# Designing a minibinder for an Anaerolineales carbohydrate-binding domain

How does a small protein hold on to a surface that mixes acidic side chains with aromatic rings? Charged groups give up water reluctantly and need polar partners in return, while rings need nonpolar neighbors of a suitable shape. This is the problem posed by our site, on a carbohydrate-binding domain-containing protein from Anaerolineales.

The target sequence: MSASTHDYTVPQVPQRWSADVNEDWHHIPPLSPFVLIDNNHPPFYQTVTRLCYDDKALYVHFECDDPDIWATMTERDEPIYDEEVAEIFLAPGEGDPTHYFEFEINPNGVLFDAKIVNMGLGHDQIEVHHEWDCPGIQWQAERNDEAQYWVATLIIPWAALVPDGPIPEIWRANFTRIERPRGQEPEFSCWSPTLSASFHEPSQFGILRFSF

The starting binder, a 70-residue minibinder: EVVVEVEEEDDDGRRIRIVIVKYDDNIYRAIIYRYDEDEGEFYPYSPFFITDDLDNESLLEKARLGTAIH

Computed backbone of the complex, before any changes:
């Protein structure tokens, strides 16, 4: 699958939809399966990602296969990408973005949120503004070490992303996973492979479609 | 098989090792290791494949992009 085939029409849900209702999630078609960041092989550790929305928020659910769930960090905006993490990259509009949002969540429910400025001038020129805290975001994670998976949900208010509206019907996005089994090589996977060592490749982000 | 093996510091001053192995023509695997000061050993931090016809210096430059991932 090339980056041009990562295009998902996000289903709308009724007002007052609850992200805690697991049965509702299984009715939502998932994104296409994650592939390794470099698109060489399917990942050994799968991540199933589901999205839906209403007029208030975007709802995201990750289900992460993980035979060795671990996390040591406890505070918002700690560098959880150095451990095990699921990530969201979002930008309004259809063009390759220079400004986008990044959200990360670990198995213990630690959130990292940031605004990114990436002008395409080299990796060392990317700005990560992690002092930004997304207004009104809600998030939660649960883990089941016996069953070897963890799940995470995020509720991202549209008003936090596009405070001056209107909300665009086309967004650029990616959804990624870092798995770090102890004593083994880590695994980096994406909905839309970036074809580089970095998730920060906005030209490779996929497309999300909304009908407001 | 190993075409690049270097030790350097990342932008935060961490000791890292970059190892690039040739799999086949135009197919390489790069692994960035970080040094764990408490355990006294390197551990793998960021792996990826490079599927380009590149010389060793270009491979190393591409691999350096993996030192700051998230």
């Amino acid at each position: 699958m090339s980056a041009s085939t990562h295009d998902y029409t996000v289903p709308q849900v009724p007002q007052r939809w609850s992200a805690d209702v697991n049965e509702d999630w299984h009715h939502i078609p998932p994104l296409s399966p994650f592939v390794l960041i470099d698109n060489n092989h399917p990942p050994f550790y799968q991540t199933v990602t589901r999205l839906c929305y209403d007029d208030k928020a975007l709802y995201v659910h990750f289900e992460c296969d993980d035979p060795d769930i671990w996390a040591t960090m406890t505070e918002r905006d700690e560098p959880i990408y150095d451990e095990e993490v699921a990530e969201i990259f979002l930008a309004p509009g259809e063009g390759d973005p220079t400004h986008y949002f990044e959200f990360e969540i670990n198995p213990n429910g630690v959130l990292f949120d940031a605004k990114i400025v990436n002008m395409g001038l080299g990796h060392d020129q990317i700005e990560v503004h992690h002092e930004w805290d997304c207004p009104g975001i809600q998030w939660q994670a649960e883990r089941n070490d016996e069953a070897q998976y963890w799940v995470a949900t995020l509720i991202i208010p549209w008003a936090a992303l596009v405070p001056d509206g209107p909300i665009p019907e086309i967004w650029r996005a990616n959804f990624t996973r870092i798995e770090r089994p102890r004593g083994q090589e880590p695994e980096f996977s994406c909905w839309s492979p970036t074809l580089s060592a970095s998730f920060h490749e906005p030209s490779q982000f996929g497309i999300l479609r909304f009908s407001f | 098989e190993v075409v690049v093996e270097v030790e350097e510091e990342d932008d935060d001053g961490r000791r890292i090792r970059i190892v690039i192995v040739k799999y086949d023509d135009n197919i390489y695997r790069a692994i960035i290791y970080r040094y764990d000061e408490d355990e006294g050993e390197f551990y793998p931090y960021s792996p990826f494949f490079i599927t380009d016809d590149l010389d060793n210096e270009s491979l190393l430059e591409k691999a350096r992009l993996g030192t700051a991932i998230h």

Every structure and binding outcome here comes from prediction, not measurement. Each candidate makes one substitution in the running best, initially the starting binder, and is compared with it.

## The binder's third strand

Problem: Is R34T predicted to improve binding, or is it a liability?

Solution: It is a large predicted liability. The binder's R34 forms a salt bridge with the target's D82, and with threonine there is no reliable model of the complex. Threonine is short and uncharged, so it presumably cannot replace the pairing.

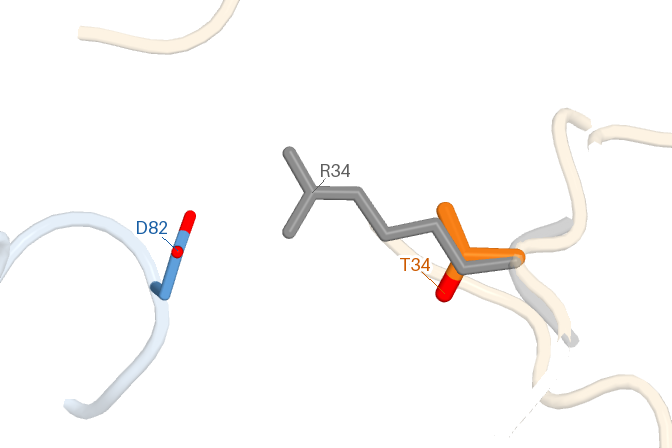
R34T, laid onto the earlier design's pose beside the target's D82, with the old side chain gray, the new one orange and target residues blue. These views use one predicted model apiece and draw its polar contacts as dashes; the text counts only contacts that most of the models share.

Problem: Is the R29I variant predicted to bind the target more strongly?

Solution: No, it is predicted to bind far more weakly. The binder's R29 makes a salt bridge to E185, in a target loop. Isoleucine offers that carboxylate neither charge nor a hydrogen bond, which probably explains why the variant finds no convincing placement.

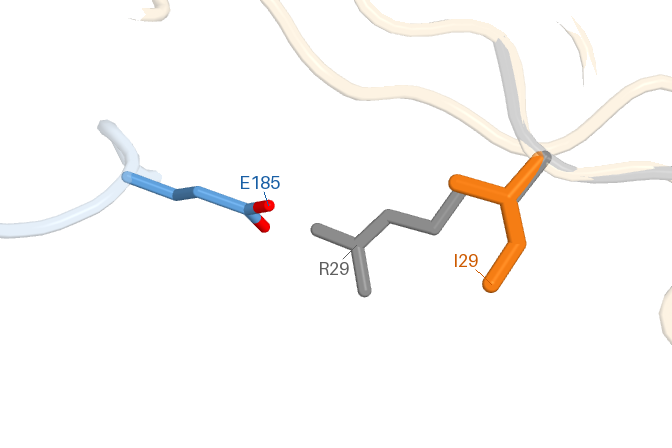
R29I, superimposed on the earlier pose, with the target's E185.

## The tail and the fourth strand

Problem: Could A68Q, in the binder's tail loop, boost affinity for the target?

Solution: No, predicted binding stays about level. Alanine only grazes the target's H123, and glutamine does the same. Its longer, polar side chain apparently finds nothing useful to do, and we keep alanine.

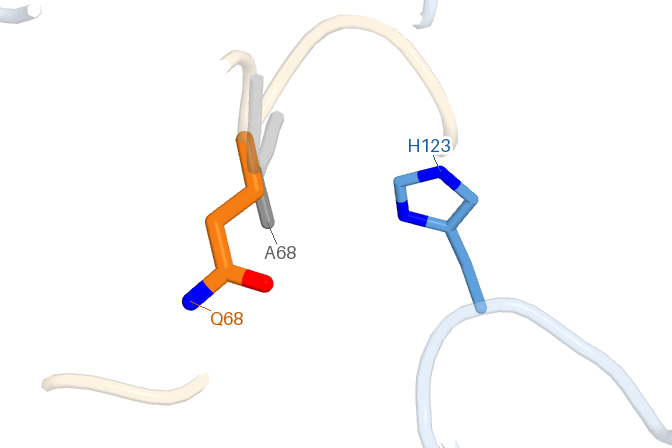
A68Q near the target's H123.

Problem: Should we expect F48M to help binding or to hurt it?

Solution: It hurts predicted binding. Phenylalanine, on the binder's fourth strand, rests against the target's A197, and so does methionine. The contacts alone do not explain the loss, though a flat, rigid ring may fit better than a flexible chain.

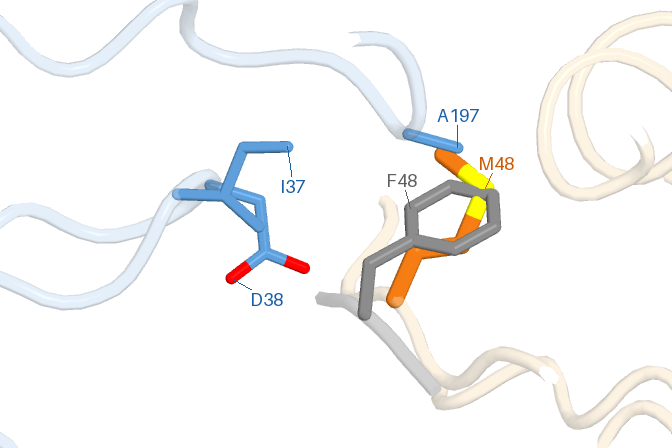
F48M with the target's I37, D38 and A197.

Problem: Does F49N, one position along, give a stronger predicted binder?

Solution: Yes, a far stronger one. The binder's F49 lies against the target's D38 and hydrogen-bonds to it through the backbone. Asparagine keeps these interactions and adds a side-chain hydrogen bond, so an amide seems to suit this acidic neighbor better than a ring does.

Elsewhere, the binder's I31 now touches the target's E185, and the binder's F48 reaches D38 and L195, which may contribute to the gain. F49N enters the running best.

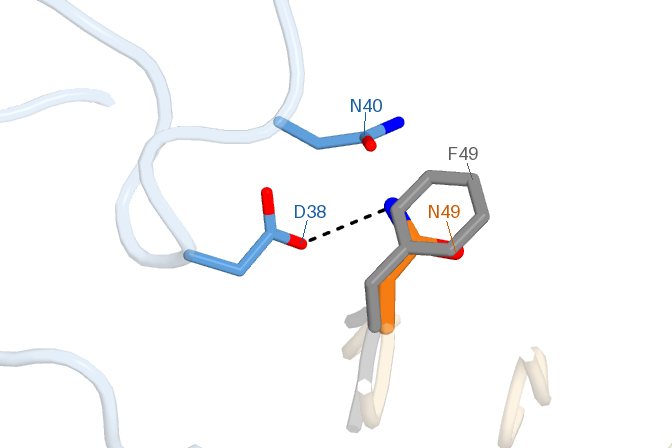
F49N with the target's D38 and N40.

Problem: Could H70V, at the binder's last residue, raise affinity?

Solution: Yes, it is predicted to. In the running best, histidine sits against the target's Y81 and V128, with a backbone hydrogen bond to H200. Valine preserves all of this and also meets F112. A compact nonpolar group plausibly suits these hydrophobic neighbors better than a polar ring. We carry H70V forward with F49N.

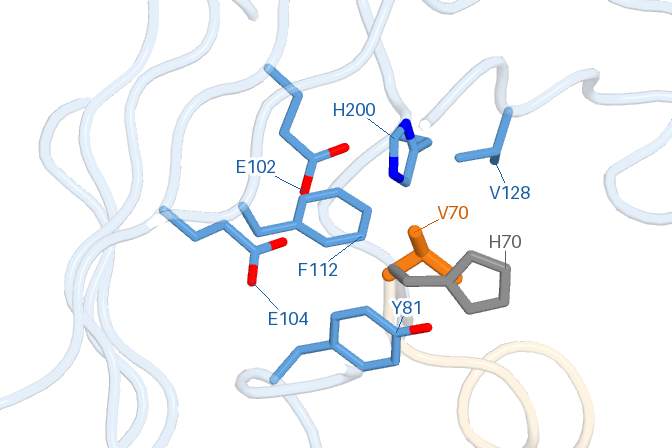
H70V among the target's Y81, E102, E104, F112, V128 and H200.

## Around the target's D82, F188 and H123

Problem: Is R34E a predicted asset or a liability?

Solution: It is a severe liability, with no dependable binding arrangement predicted. Glutamate would put a negative charge where the binder's arginine pairs with the target's D82. Since neutral threonine also fares badly, losing the salt bridge may be damaging enough even without repulsion.

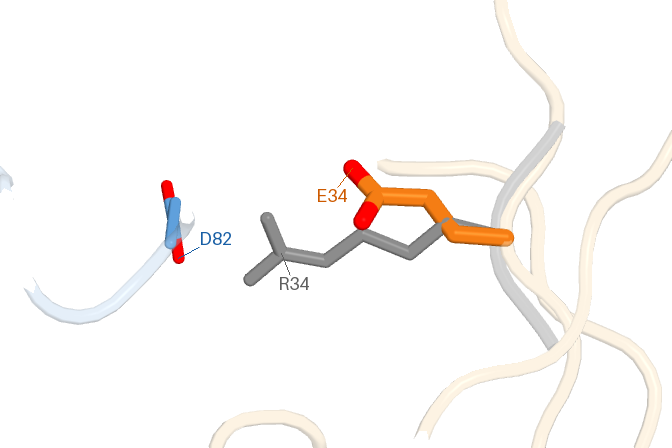
R34E, overlaid on the earlier pose, with the target's D82.

Problem: Is the I69L variant expected to bind more tightly?

Solution: No, its predicted binding is comparable. Isoleucine, in the binder's tail, nestles against the target's F188 and F199. Leucine keeps F188 but exchanges F199 for Y81. Trading one aromatic neighbor for another looks like an even bargain, and the running best is unchanged.

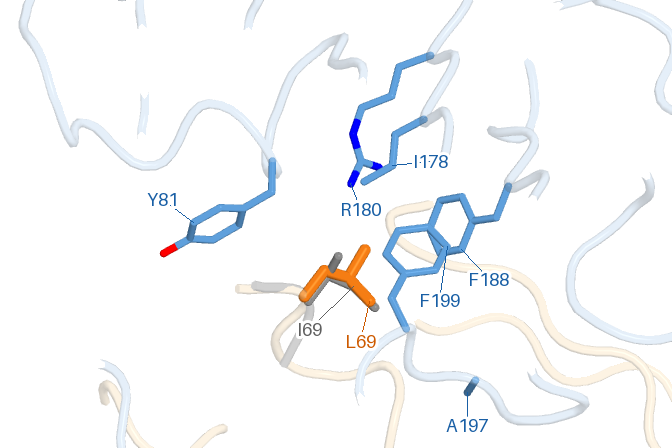
I69L with the target's Y81, I178, R180, F188, A197 and F199.

Problem: Could L65F, in the binder's helix, strengthen the interaction?

Solution: No, it is predicted to weaken it. Leucine leans on the target's H123, and phenylalanine gains no new partner. The contacts give no clear cause, although the larger ring may be harder to accommodate.

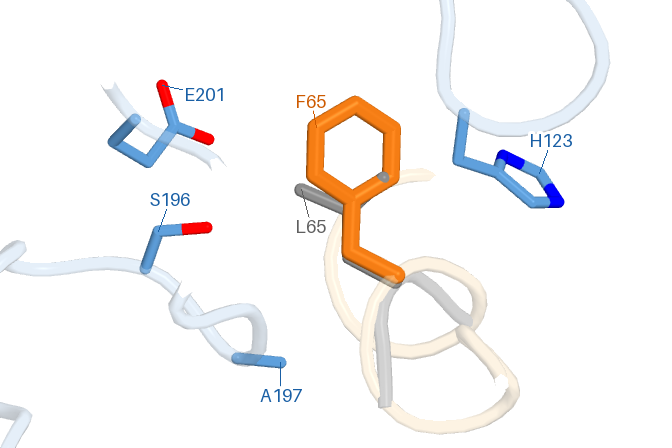
L65F beside the target's H123, S196, A197 and E201.

Problem: Does R14A, on the binder's second strand, aid or impair modelled binding?

Solution: It greatly impairs it, and no trustworthy complex emerges. The binder's R14 only brushes the target's D82, so direct contact hardly accounts for the effect. Its charge might attract the acidic site from a distance, or the residue might support the binder's own structure.

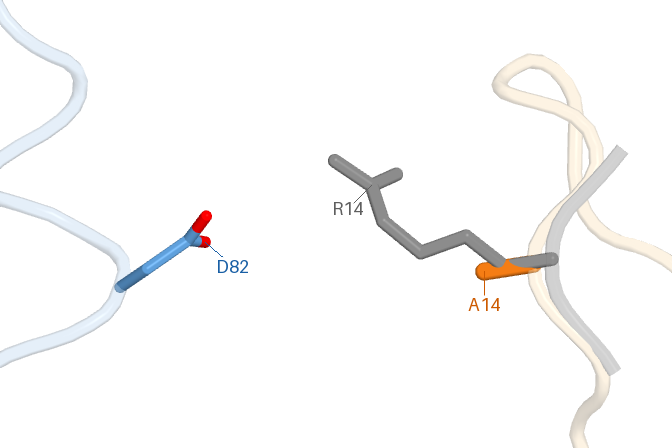
R14A, placed on the earlier pose, with the target's D82.

Problem: Is L65E predicted to bind more strongly?

Solution: No, it is predicted to bind more weakly. Leucine's packing against the target's H123 disappears, and the new carboxylate lies close to the target's E201. Like charges probably add a penalty, but the phenylalanine result suggests that leucine's shape matters too.

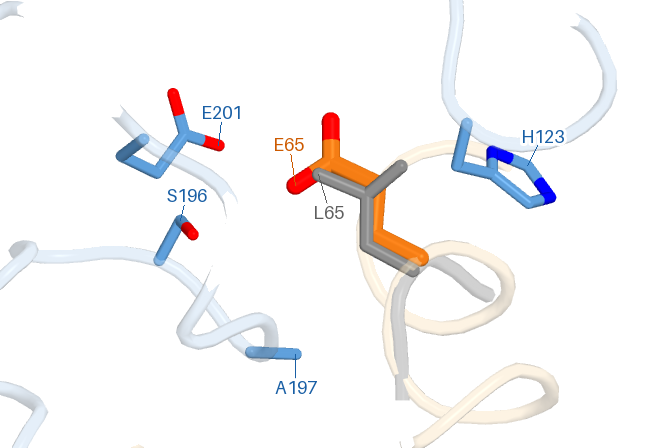
L65E with the target's H123, S196, A197 and E201.

## The aromatic patch and the strand beside it

Problem: Could I69F increase affinity for the target?

Solution: No, predicted affinity falls. Phenylalanine retains isoleucine's contacts with the target's F188 and F199 and extends to I37, I178, A197 and S198. The binder's L65 also reaches A197, while its I31 loses touch with E185.

The bulky ring may shift the binder at a cost elsewhere. Touching more of the target need not mean fitting it better.

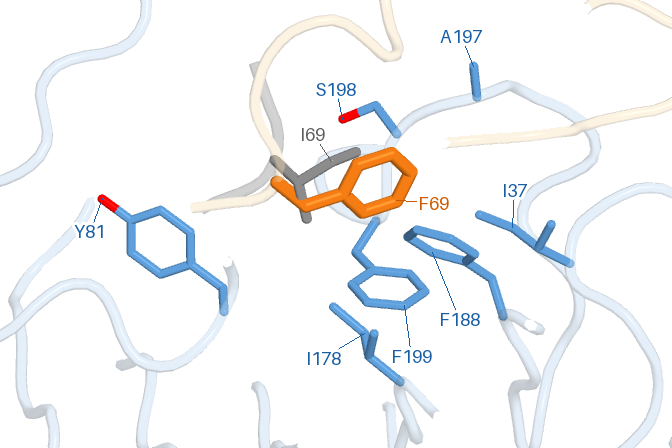
I69F among the target's I37, Y81, I178, F188, A197, S198 and F199.

Problem: Is F48D expected to improve binding or to undermine it?

Solution: It badly undermines predicted binding, leaving no credible docked structure. In the running best, the binder's F48 covers the target's D38, L195, S196 and A197. Aspartate would remove that broad nonpolar face and bring a like charge toward D38. Together with the milder loss for methionine, this suggests that both nonpolar character and ring shape count.

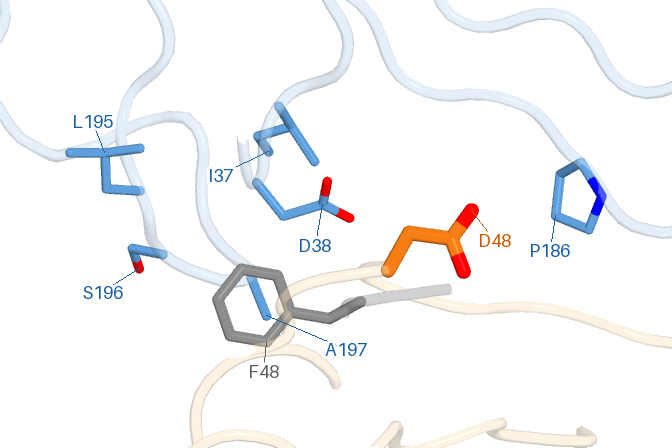
F48D, set onto the earlier pose, with the target's I37, D38, P186, L195, S196 and A197.

Problem: Does the Y45S variant hold the target more firmly in the prediction?

Solution: No, predicted binding is far weaker, and the variant's position is uncertain. The binder's Y45 hydrogen-bonds to the target's D82, lies against D82 and R180, and makes a backbone hydrogen bond to R180. Serine also has a hydroxyl, but probably lacks both the reach and the packing surface that the ring supplies.

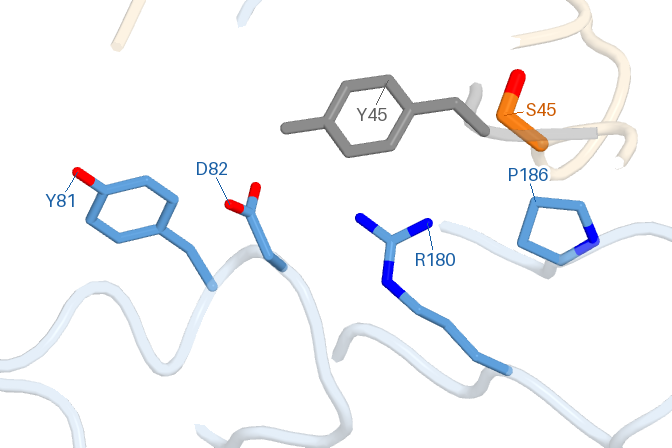
Y45S, mapped onto the earlier pose, with the target's Y81, D82, R180 and P186.

Problem: Could I69M boost the binder's affinity?

Solution: Yes, the prediction shows a gain. Methionine touches the target's F188 and F199, just as isoleucine does. Elsewhere, the binder's R14 forms a salt bridge with the target's D82, while its V70 loses contact with F112.

An unbranched, flexible chain may settle against these rings more easily than the alternatives, though we cannot separate that from the new salt bridge. I69M joins the running best.

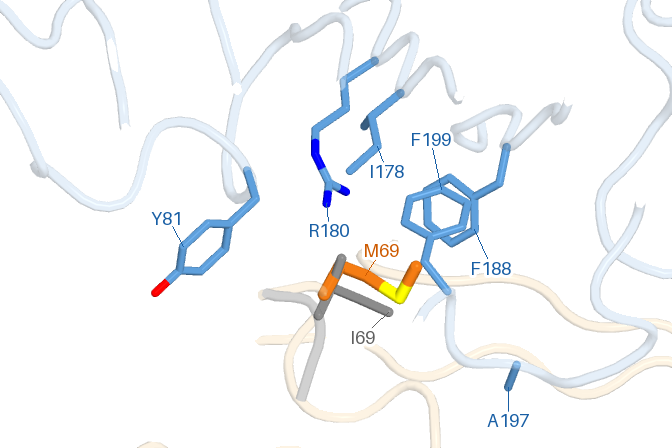
I69M with the target's Y81, I178, R180, F188, A197 and F199.

## The whole interface

The best design overall combines F49N, H70V and I69M. It is predicted to bind far better than the starting binder, with a confidently modelled interface.

Its sequence: EVVVEVEEEDDDGRRIRIVIVKYDDNIYRAIIYRYDEDEGEFYPYSPFNITDDLDNESLLEKARLGTAMV

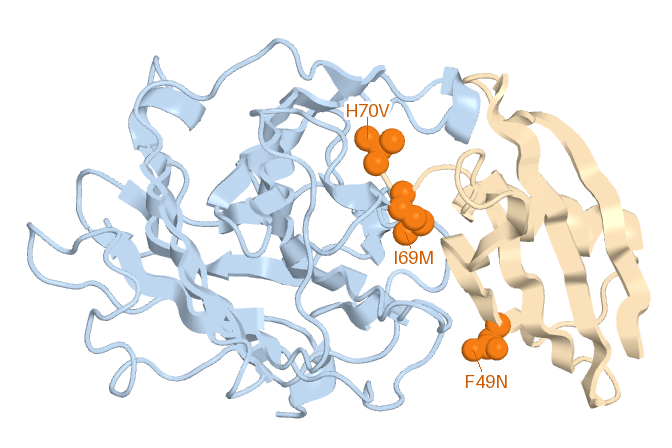
The final complex, with the target pale blue, the binder pale orange and the side chains that differ from the start as orange spheres.

So what does this target want? The predictions favor polar partners for its acids: binder arginines at 14 and 34 for D82, arginine at 29 for E185, and asparagine at 49 for D38.

They also favor rings on the binder's fourth strand, with Y45 bridging the target's D82 and R180, and F48 covering L195 through A197. The binder's I31, P44, S46 and P47 pack along the target's E185, P186 and F188, but their preferences remain untested.

Toward the binder's end, the predictions favor nonpolar side chains without rings: leucine at 65 against H123, methionine at 69 against F188 and F199, and valine at 70 against Y81 and V128. They argue against removing the arginines at 14, 29 or 34, giving up the rings at 45 or 48, placing acids at 34, 48 or 65, and introducing phenylalanine at 65 or 69.